# A Nanobody on an ABM Domain, Mutation by Mutation

An aspartate sits on a helix of the target, at the edge of a patch of isoleucine, leucine and valine. It is a charged, hydrogen-bonding landmark beside a greasy surface, and a binder here must satisfy both. The target is an ABM domain-containing protein from Rhodopseudomonas; the binder is a nanobody, whose three loops (CDR1 to CDR3) make the contacts.

Target sequence: METDQARAIHLKLRCRGPDGQDLIDYLREAAPFYQELPGVTIRLLRNVERPGEFVEIVEYATREAFDADQIRIAEDQQMLKLLGRWRALLTDPPVVEHYEDISTSIG

Starting binder sequence: EVQLVESGGGLVQAGGSLRLSCAASGSTFSLSLLRWYRQAPGKQRELVASITSSGSTKYVDSVKGRFTISRDNAENTLYLQMNSLKPEDTAVYYCWDFSLYQGGVGYWGQGTQVTVSS

Numbering is sequential along each chain. The landmark is Asp67 of the target. In the starting model, binder residues Thr52, Ser53 and Ser54 (CDR2) hydrogen-bond to it. Arg35 (CDR1) forms a salt bridge with target Glu75, while Phe98, Leu100 and Tyr101 (CDR3) cover the greasy patch, which includes Ile9, Ile73 and Val96.

Every structure here is modelled, and every effect on binding is a computed estimate that no experiment has tested. Each trial alters the working design, meaning the best one so far.

## Trial 1: S53R/F98L/L100R

Predicted effect on affinity, S53R/F98L/L100R: none expected. The working design stays as it is. In CDR2, Ser53 gives up its bond to Asp67; Arg53 lies against target Phe66 and His98 but close to Arg7. In CDR3, Arg100 keeps Leu100's contact with Ile73 and adds a salt bridge with Asp69, while Leu98 covers Ile73 and Ala74 as Phe98 did. The binder also shifts on the target. Perhaps the new salt bridge is offset by like charges meeting at Arg7.

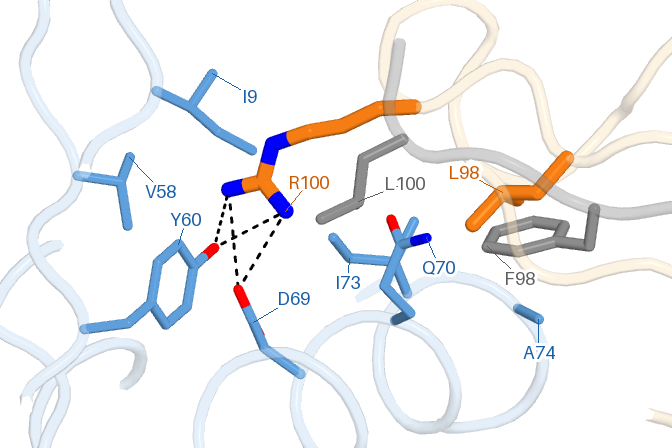
Close-up of L100R and F98L near target residues Asp69, Gln70, Ile73 and Ala74, with the old side chains gray, the new ones orange and the target's residues blue. Each close-up shows one of several predicted models, with close polar atoms joined by dashes; the text counts only contacts that most of the models share.

## Trial 2: S30N/S54G/S99E

Carrying S30N/S54G/S99E, the binder is predicted to form a far stronger interaction with the target than the working design does. All three mutations are carried forward. In CDR2, Ser54 loses its bonds to Asp67, and the backbone of Gly54 bonds to Arg63 instead. Neither Asn30 (CDR1) nor Glu99 (CDR3) holds a steady target contact. As the binder shifts, Leu31 reaches Val96, Thr52 reaches Gln70 and Ser56 bonds to Asp67, but backbone bonds from Leu31 to Gln70 and from Gly103 to Arg87 disappear. These mixed changes don't explain so large a gain.

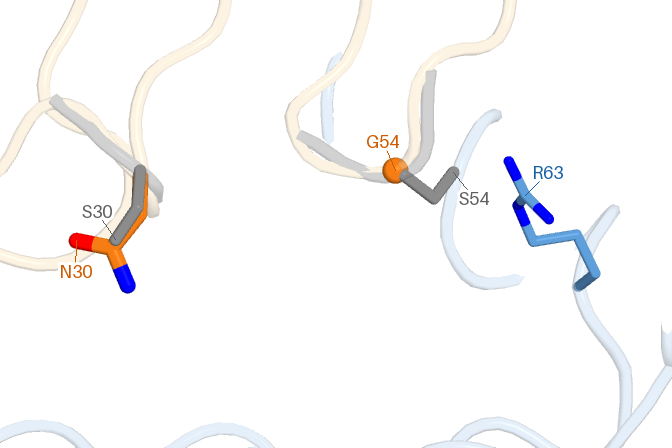
Close-up of S54G and S30N near target Arg63, with the old binder laid onto the new pose.

## Trial 3: G54S/Q102M

Against the working design, the G54S/Q102M variant is predicted to lose heavily on affinity, so neither mutation is kept. Ser54 bonds to Asp67 again and touches Arg63, but the backbone bond to Arg63 is gone. In CDR3, the side chain of Gln102 had bonded to the backbone of target Pro94; Met102 makes no steady contact. Ser56 also loses its bond to Asp67. One likely factor is that methionine's nonpolar side chain cannot replace glutamine's hydrogen bond, though the two mutations are not separated.

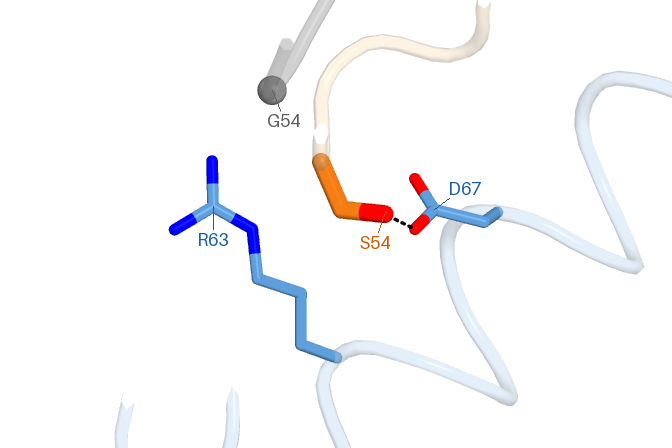
Close-up of G54S near target residues Arg63 and Asp67.

## Trial 4: S53D/L100F

Consider S53D/L100F, which is predicted to worsen binding. The working design is unchanged. Ser53 has been bonding to Gln70 through both backbone and side chain; Asp53 keeps only the backbone bond and rests against Phe66. Phe100 touches Gln70 and Ile73, just as Leu100 did. Elsewhere, Ser56 loses its bond to Asp67 and Gln102 lets go of Pro94. A charged side chain against Phe66 may be a poor exchange for the lost hydrogen bond.

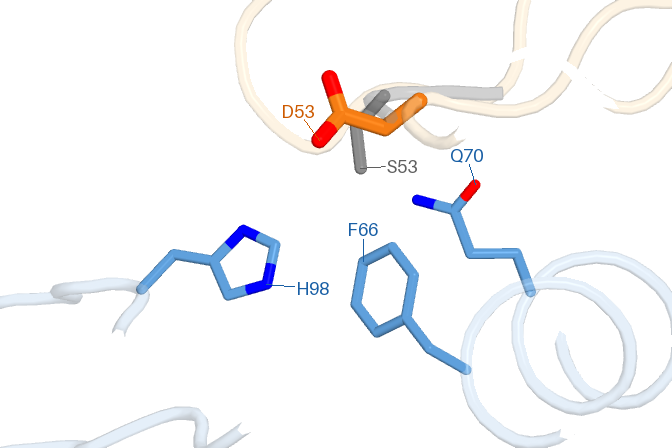
Close-up of S53D near target residues Phe66, Gln70 and His98.

## Trial 5: R35Q/G54Q/G103V

In the R35Q/G54Q/G103V variant, the predicted bond with the target is far weaker than in the working design, which stands. Beforehand, Arg35 pairs with Glu75, the backbone of Gly54 bonds to Arg63, and Gly103 lightly brushes Leu83, Gly84, Trp86 and Arg87. Afterwards the model cannot place the binder reliably, so its new contacts can't be read. Glutamine has no charge to pair with Glu75, which may contribute, but the share of each mutation is unknown.

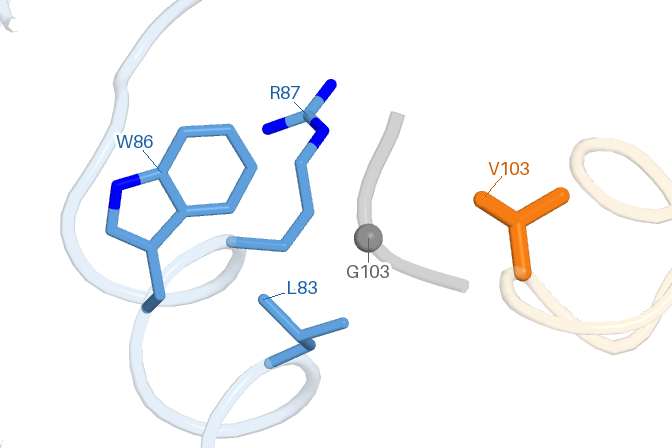
Close-up of G103V near target residues Leu83, Trp86 and Arg87, with the variant laid onto the earlier design's pose.

## Trial 6: F98V/L100Y/Y101W

According to the structural model, F98V/L100Y/Y101W sharply decreases binding to the target, and none of it is kept. Val98 loses Phe98's contacts with Ile73, Ala74 and Leu80. Tyr100 gains hydrogen bonds to Tyr60 and Asp69. Trp101 keeps Val96 but leaves Ile9 and Leu11 for Trp86 and Pro94. The binder shifts, and Leu31, Thr52 and Ser56 each lose a contact. Tryptophan may simply be too large for tyrosine's place.

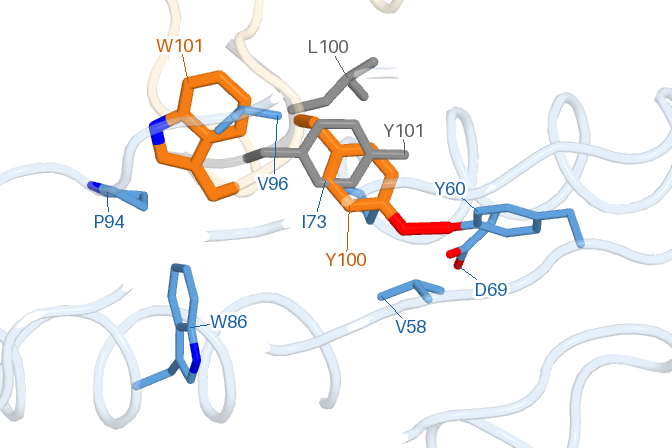
Close-up of Y101W and L100Y near target residues Tyr60, Asp69, Ile73, Trp86, Pro94 and Val96.

## Trial 7: G54S/G106R

Predicted effect on affinity, G54S/G106R: beneficial. Both mutations join the working design. Ser54 keeps the backbone bond to Arg63, and its side chain now bonds to Arg63 and Asp67 and touches Phe66. In CDR3, Gly106 had no steady contact; the side chain of Arg106 bonds to the backbone of target Ala74. Probably both positions profit from side chains that can hydrogen-bond, which glycine lacks. Since G54S also appears in Trial 3's heavy loss, its effect seems to depend on its companions.

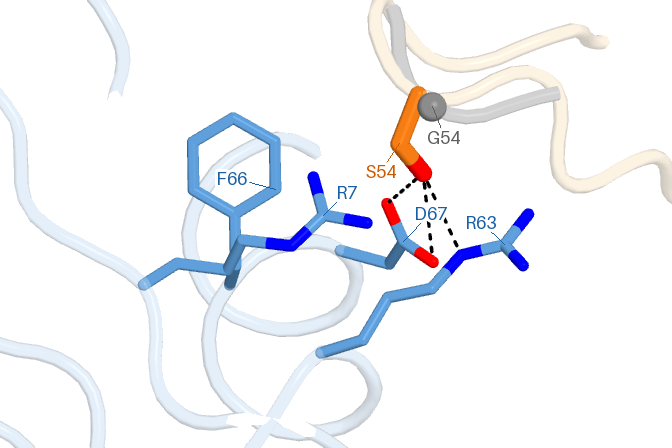
Close-up of G54S near target residues Arg7, Arg63, Phe66 and Asp67.

## Trial 8: L33Y/T52Y/G55E

Carrying L33Y/T52Y/G55E, the binder is predicted to form a far weaker interaction than the working design does, so the latter stays. In CDR1, Tyr33 swaps Ile71 for Ala74. In CDR2, Tyr52 still touches Ile71 but loses Thr52's hydrogen bond to Asp67, and Glu55 finds no steady contact. Ser54 also loses its bond to Arg63. Tyrosine is much bulkier than threonine, which may be why the link to Asp67 breaks.

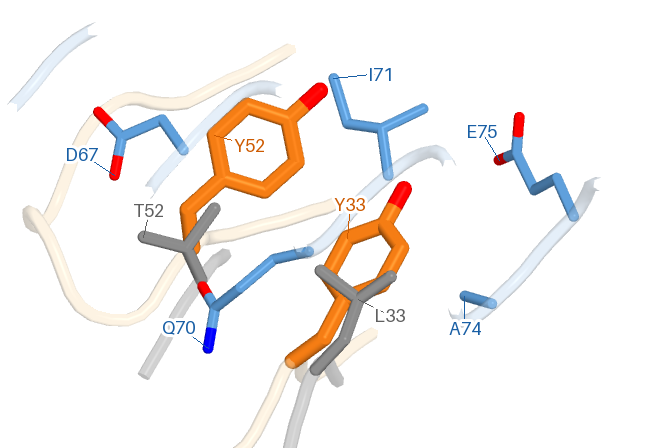
Close-up of T52Y and L33Y near target residues Asp67, Gln70, Ile71, Ala74 and Glu75.

## Trial 9: L100M/Y101D

Against the working design, the L100M/Y101D variant is predicted to lose on affinity by a wide margin, and it is set aside. Met100 trades Ile73 and Leu83 for Ile9, Phe66 and Gln70. Asp101 abandons Ile9 and Leu11, with only slight contact left at Pro94 and Val96. New backbone bonds from Leu31 to Gln70 and from Gln102 to Arg87 do not rescue the prediction. A negative charge is likely a poor match for this greasy patch.

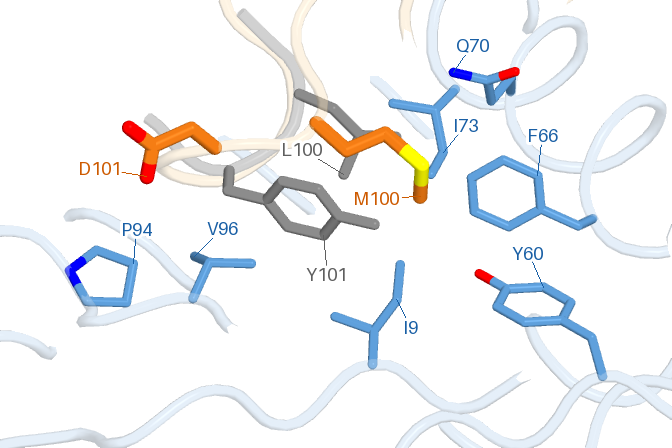
Close-up of L100M and Y101D near target residues Ile9, Phe66, Gln70, Ile73, Pro94 and Val96.

## Trial 10: S53R/Y101R/R106K

Consider S53R/Y101R/R106K, which is predicted to worsen binding greatly. The working design remains. Arg53 keeps the backbone bond to Gln70 but loses the side-chain one. Arg101 bonds to Arg87 through its backbone and to the backbone of Pro94 through its side chain, yet leaves Ile9 and Leu11. Lys106 loses Arg106's bond to Ala74. The likeliest problem is a charged residue 101 beside a nonpolar patch, though three mutations arrive together.

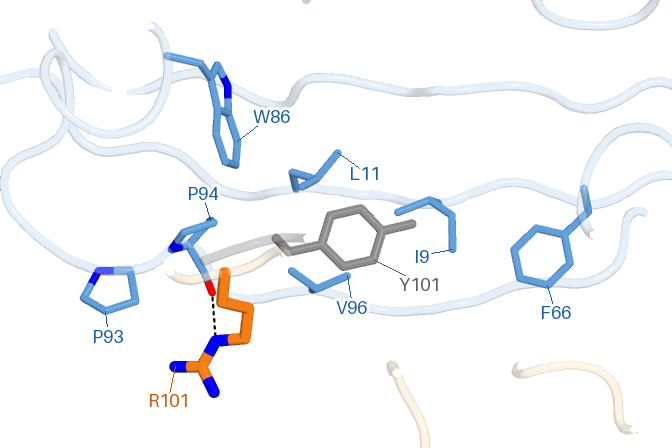
Close-up of Y101R near target residues Ile9, Leu11, Phe66, Trp86, Pro93, Pro94 and Val96.

## Trial 11: L31V/S56R/Y101H

In the L31V/S56R/Y101H variant, the predicted bond with the target is far weaker than in the working design, which is retained. Val31 exchanges Val96 for His98 and gains a backbone bond to Gln70. Arg56 loses Ser56's contact with Asp67, despite the opposite charges. His101 has no steady contact where Tyr101 had touched Ile9, Leu11 and Val96. Histidine's smaller, more polar ring may suit those neighbors poorly.

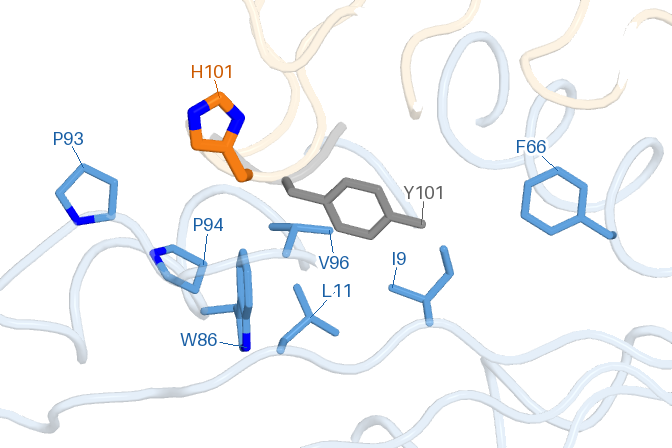
Close-up of Y101H near target residues Ile9, Leu11, Phe66, Trp86, Pro94 and Val96.

## Trial 12: T52Q/F98L/Y101V

According to the structural model, T52Q/F98L/Y101V strongly decreases binding to the target, so nothing changes in the working design. The side chain of Gln52 bonds to the backbone of Asp67 but loses Ile71. Leu98 holds Ile73 and Ala74, giving up Leu80. Val101 merely grazes Pro94 and Val96. Ser53 loses its backbone bond to Gln70, and Ser54 its bond to Arg63. Valine is probably too small to fill the space of tyrosine.

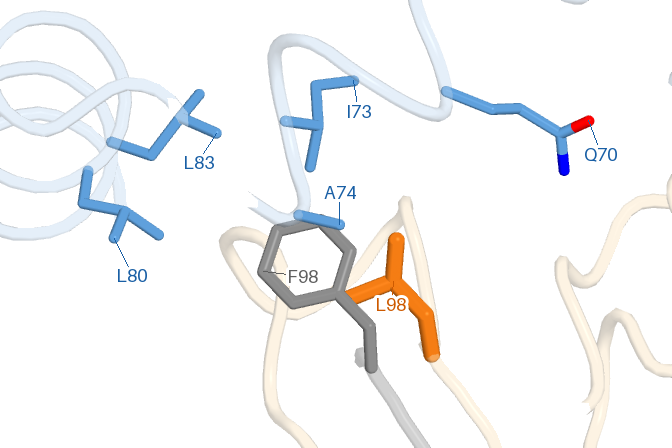
Close-up of F98L near target residues Gln70, Ile73, Ala74, Leu80 and Leu83.

## Trial 13: S56K/R106L

Predicted effect on affinity, S56K/R106L: strongly detrimental. Neither mutation is kept. Lys56 has only a faint contact with Asp67, which Ser56 had touched steadily. Leu106 loses the bond to the backbone of Ala74 and finds nothing in its place. Leu31 gains a backbone bond to Gln70. Leucine's side chain cannot hydrogen-bond, a plausible part of the loss.

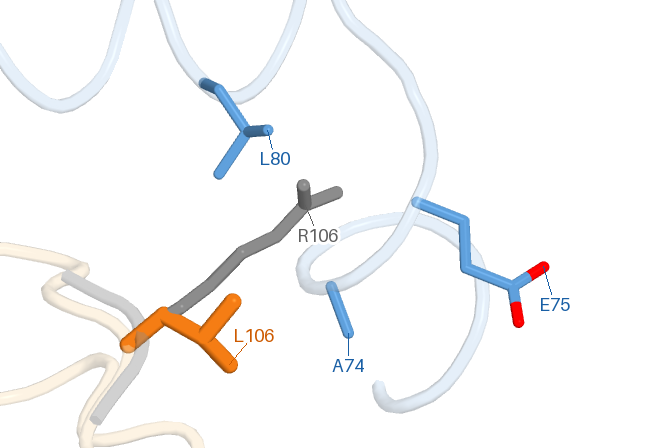
Close-up of R106L near target residues Ala74, Glu75 and Leu80.

## Trial 14: Q102D/G104I

Carrying Q102D/G104I, the binder is predicted to form a much weaker interaction than the working design does, and the latter stands. Gln102, by now only lightly touching Arg87, Pro93 and Pro94, becomes an Asp102 with no steady contact. Ile104 gains a firm contact with Leu83, and Leu31 a backbone bond to Gln70. The contacts do not account for so large a loss.

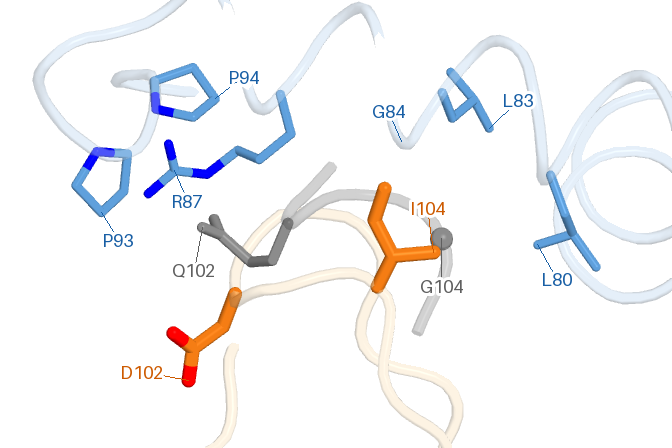
Close-up of G104I and Q102D near target residues Leu80, Leu83, Arg87, Pro93 and Pro94.

## Trial 15: S54N/F98W

Against the working design, the S54N/F98W variant is predicted to lose badly on affinity, and it goes no further. Ser54 had been bonding to Arg63 and Asp67, and Phe98 had been covering Ile73, Ala74 and Leu80. With the replacements, the model finds no dependable placement, so no new contacts can be compared. Both new side chains are larger, so crowding is possible but unproven.

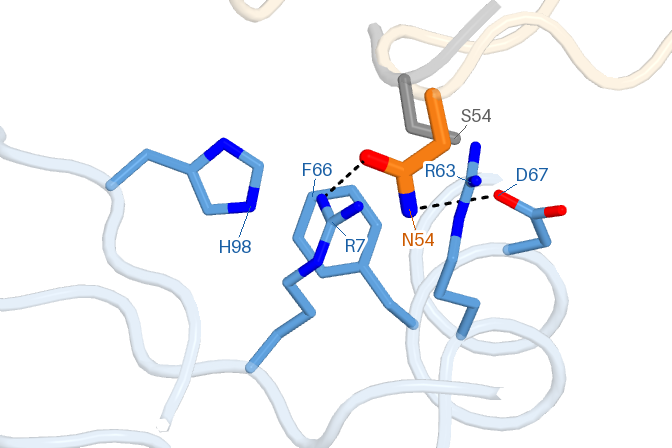
Close-up of S54N near target residues Arg7, Arg63, Phe66, Asp67 and His98.

## Trial 16: F98L/Y101F

Consider F98L/Y101F, which is predicted to improve binding. Both mutations enter the working design. Leu98 keeps Ile73 and Ala74 but loses Leu80. Phe101 keeps Ile9, Leu11 and Val96 and adds Tyr60 and Phe66. Thr52 now reaches Gln70, and the side chain of Arg106 also bonds to the backbone of Ile73. Phenylalanine keeps the aromatic ring without tyrosine's polar hydroxyl, which probably suits this nonpolar patch.

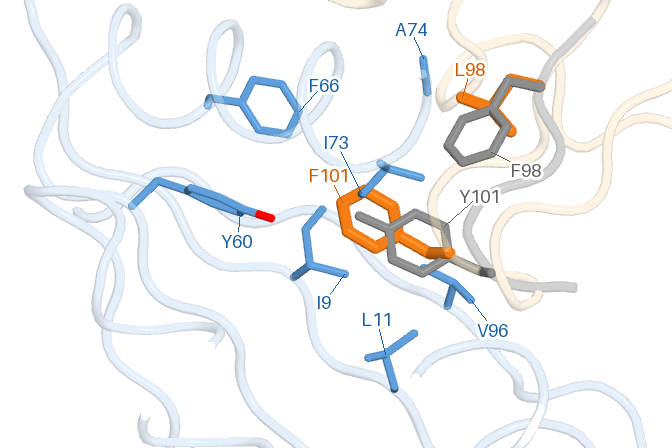
Close-up of Y101F and F98L near target residues Ile9, Leu11, Tyr60, Phe66, Ile73, Ala74 and Val96.

## Trial 17: L33F/L100I/F101I

In the L33F/L100I/F101I variant, the predicted bond with the target is far weaker than in the working design, which is kept. Phe33 settles firmly against Gln70, Ile71 and Ala74, where Leu33 made only light contact. Ile100 keeps Gln70 but loses Ile73, and Ile101 retains only Val96. Gln102 also releases Pro94. Isoleucine is greasy but lacks an aromatic ring, which may be what position 101 misses.

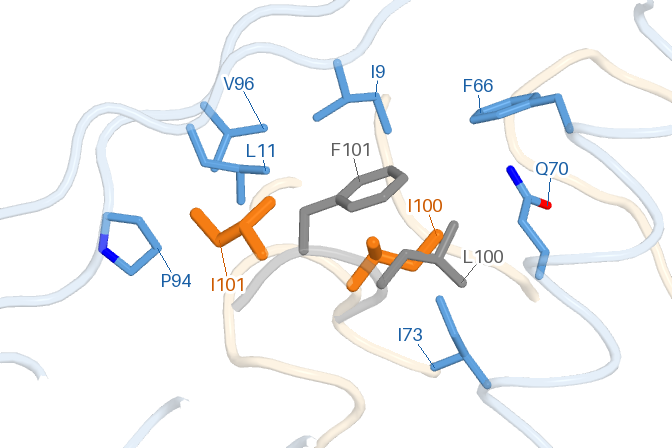
Close-up of F101I and L100I near target residues Ile9, Leu11, Phe66, Gln70, Ile73 and Val96.

## The final design

The design from Trial 16 is the overall best, with predicted binding far stronger than the start's. It differs by S30N, F98L, S99E, Y101F and G106R; position 54 is serine again.

Final binder sequence: EVQLVESGGGLVQAGGSLRLSCAASGSTFNLSLLRWYRQAPGKQRELVASITSSGSTKYVDSVKGRFTISRDNAENTLYLQMNSLKPEDTAVYYCWDLELFQGGVRYWGQGTQVTVSS

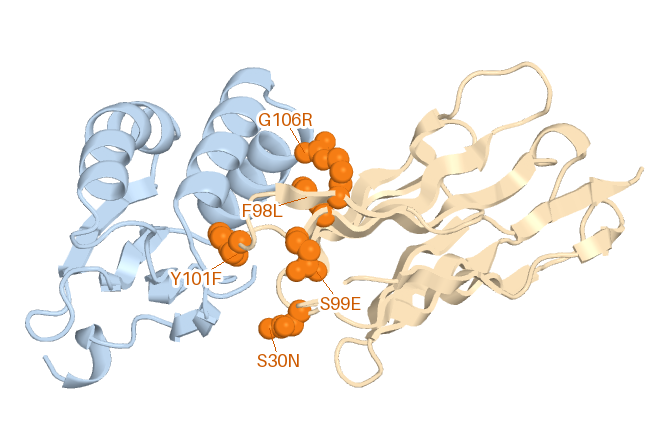
The whole final complex, with the target pale blue, the binder pale orange and the side chains that differ from the start shown as orange spheres.

## What this target wants from a binder

The predictions favor a large, nonpolar aromatic at binder position 101, against Ile9, Leu11 and Val96. Phenylalanine fares best and tyrosine serves; variants with aspartate, arginine, histidine, valine or isoleucine all lose heavily. So does the one with tryptophan, so an aromatic ring alone is not enough. Nearby, leucine or phenylalanine suits position 98, and leucine remains the choice at 100, where arginine only ties.

Around Asp67, Arg63 and Gln70, the predictions favor small polar side chains: threonine at 52 and serine at 53, 54 and 56. Larger or charged replacements there mostly accompany losses, though S53R once ties. Arg106 and Gln102 appear useful for reaching target backbone, and Arg35 for pairing with Glu75. Replacing Gly103 or Gly104 looks risky, on one trial each.

These lessons keep their doubt, because every trial combines mutations. Asn30 and Glu99 arrive with a large predicted gain yet touch nothing steadily, so their value remains unexplained.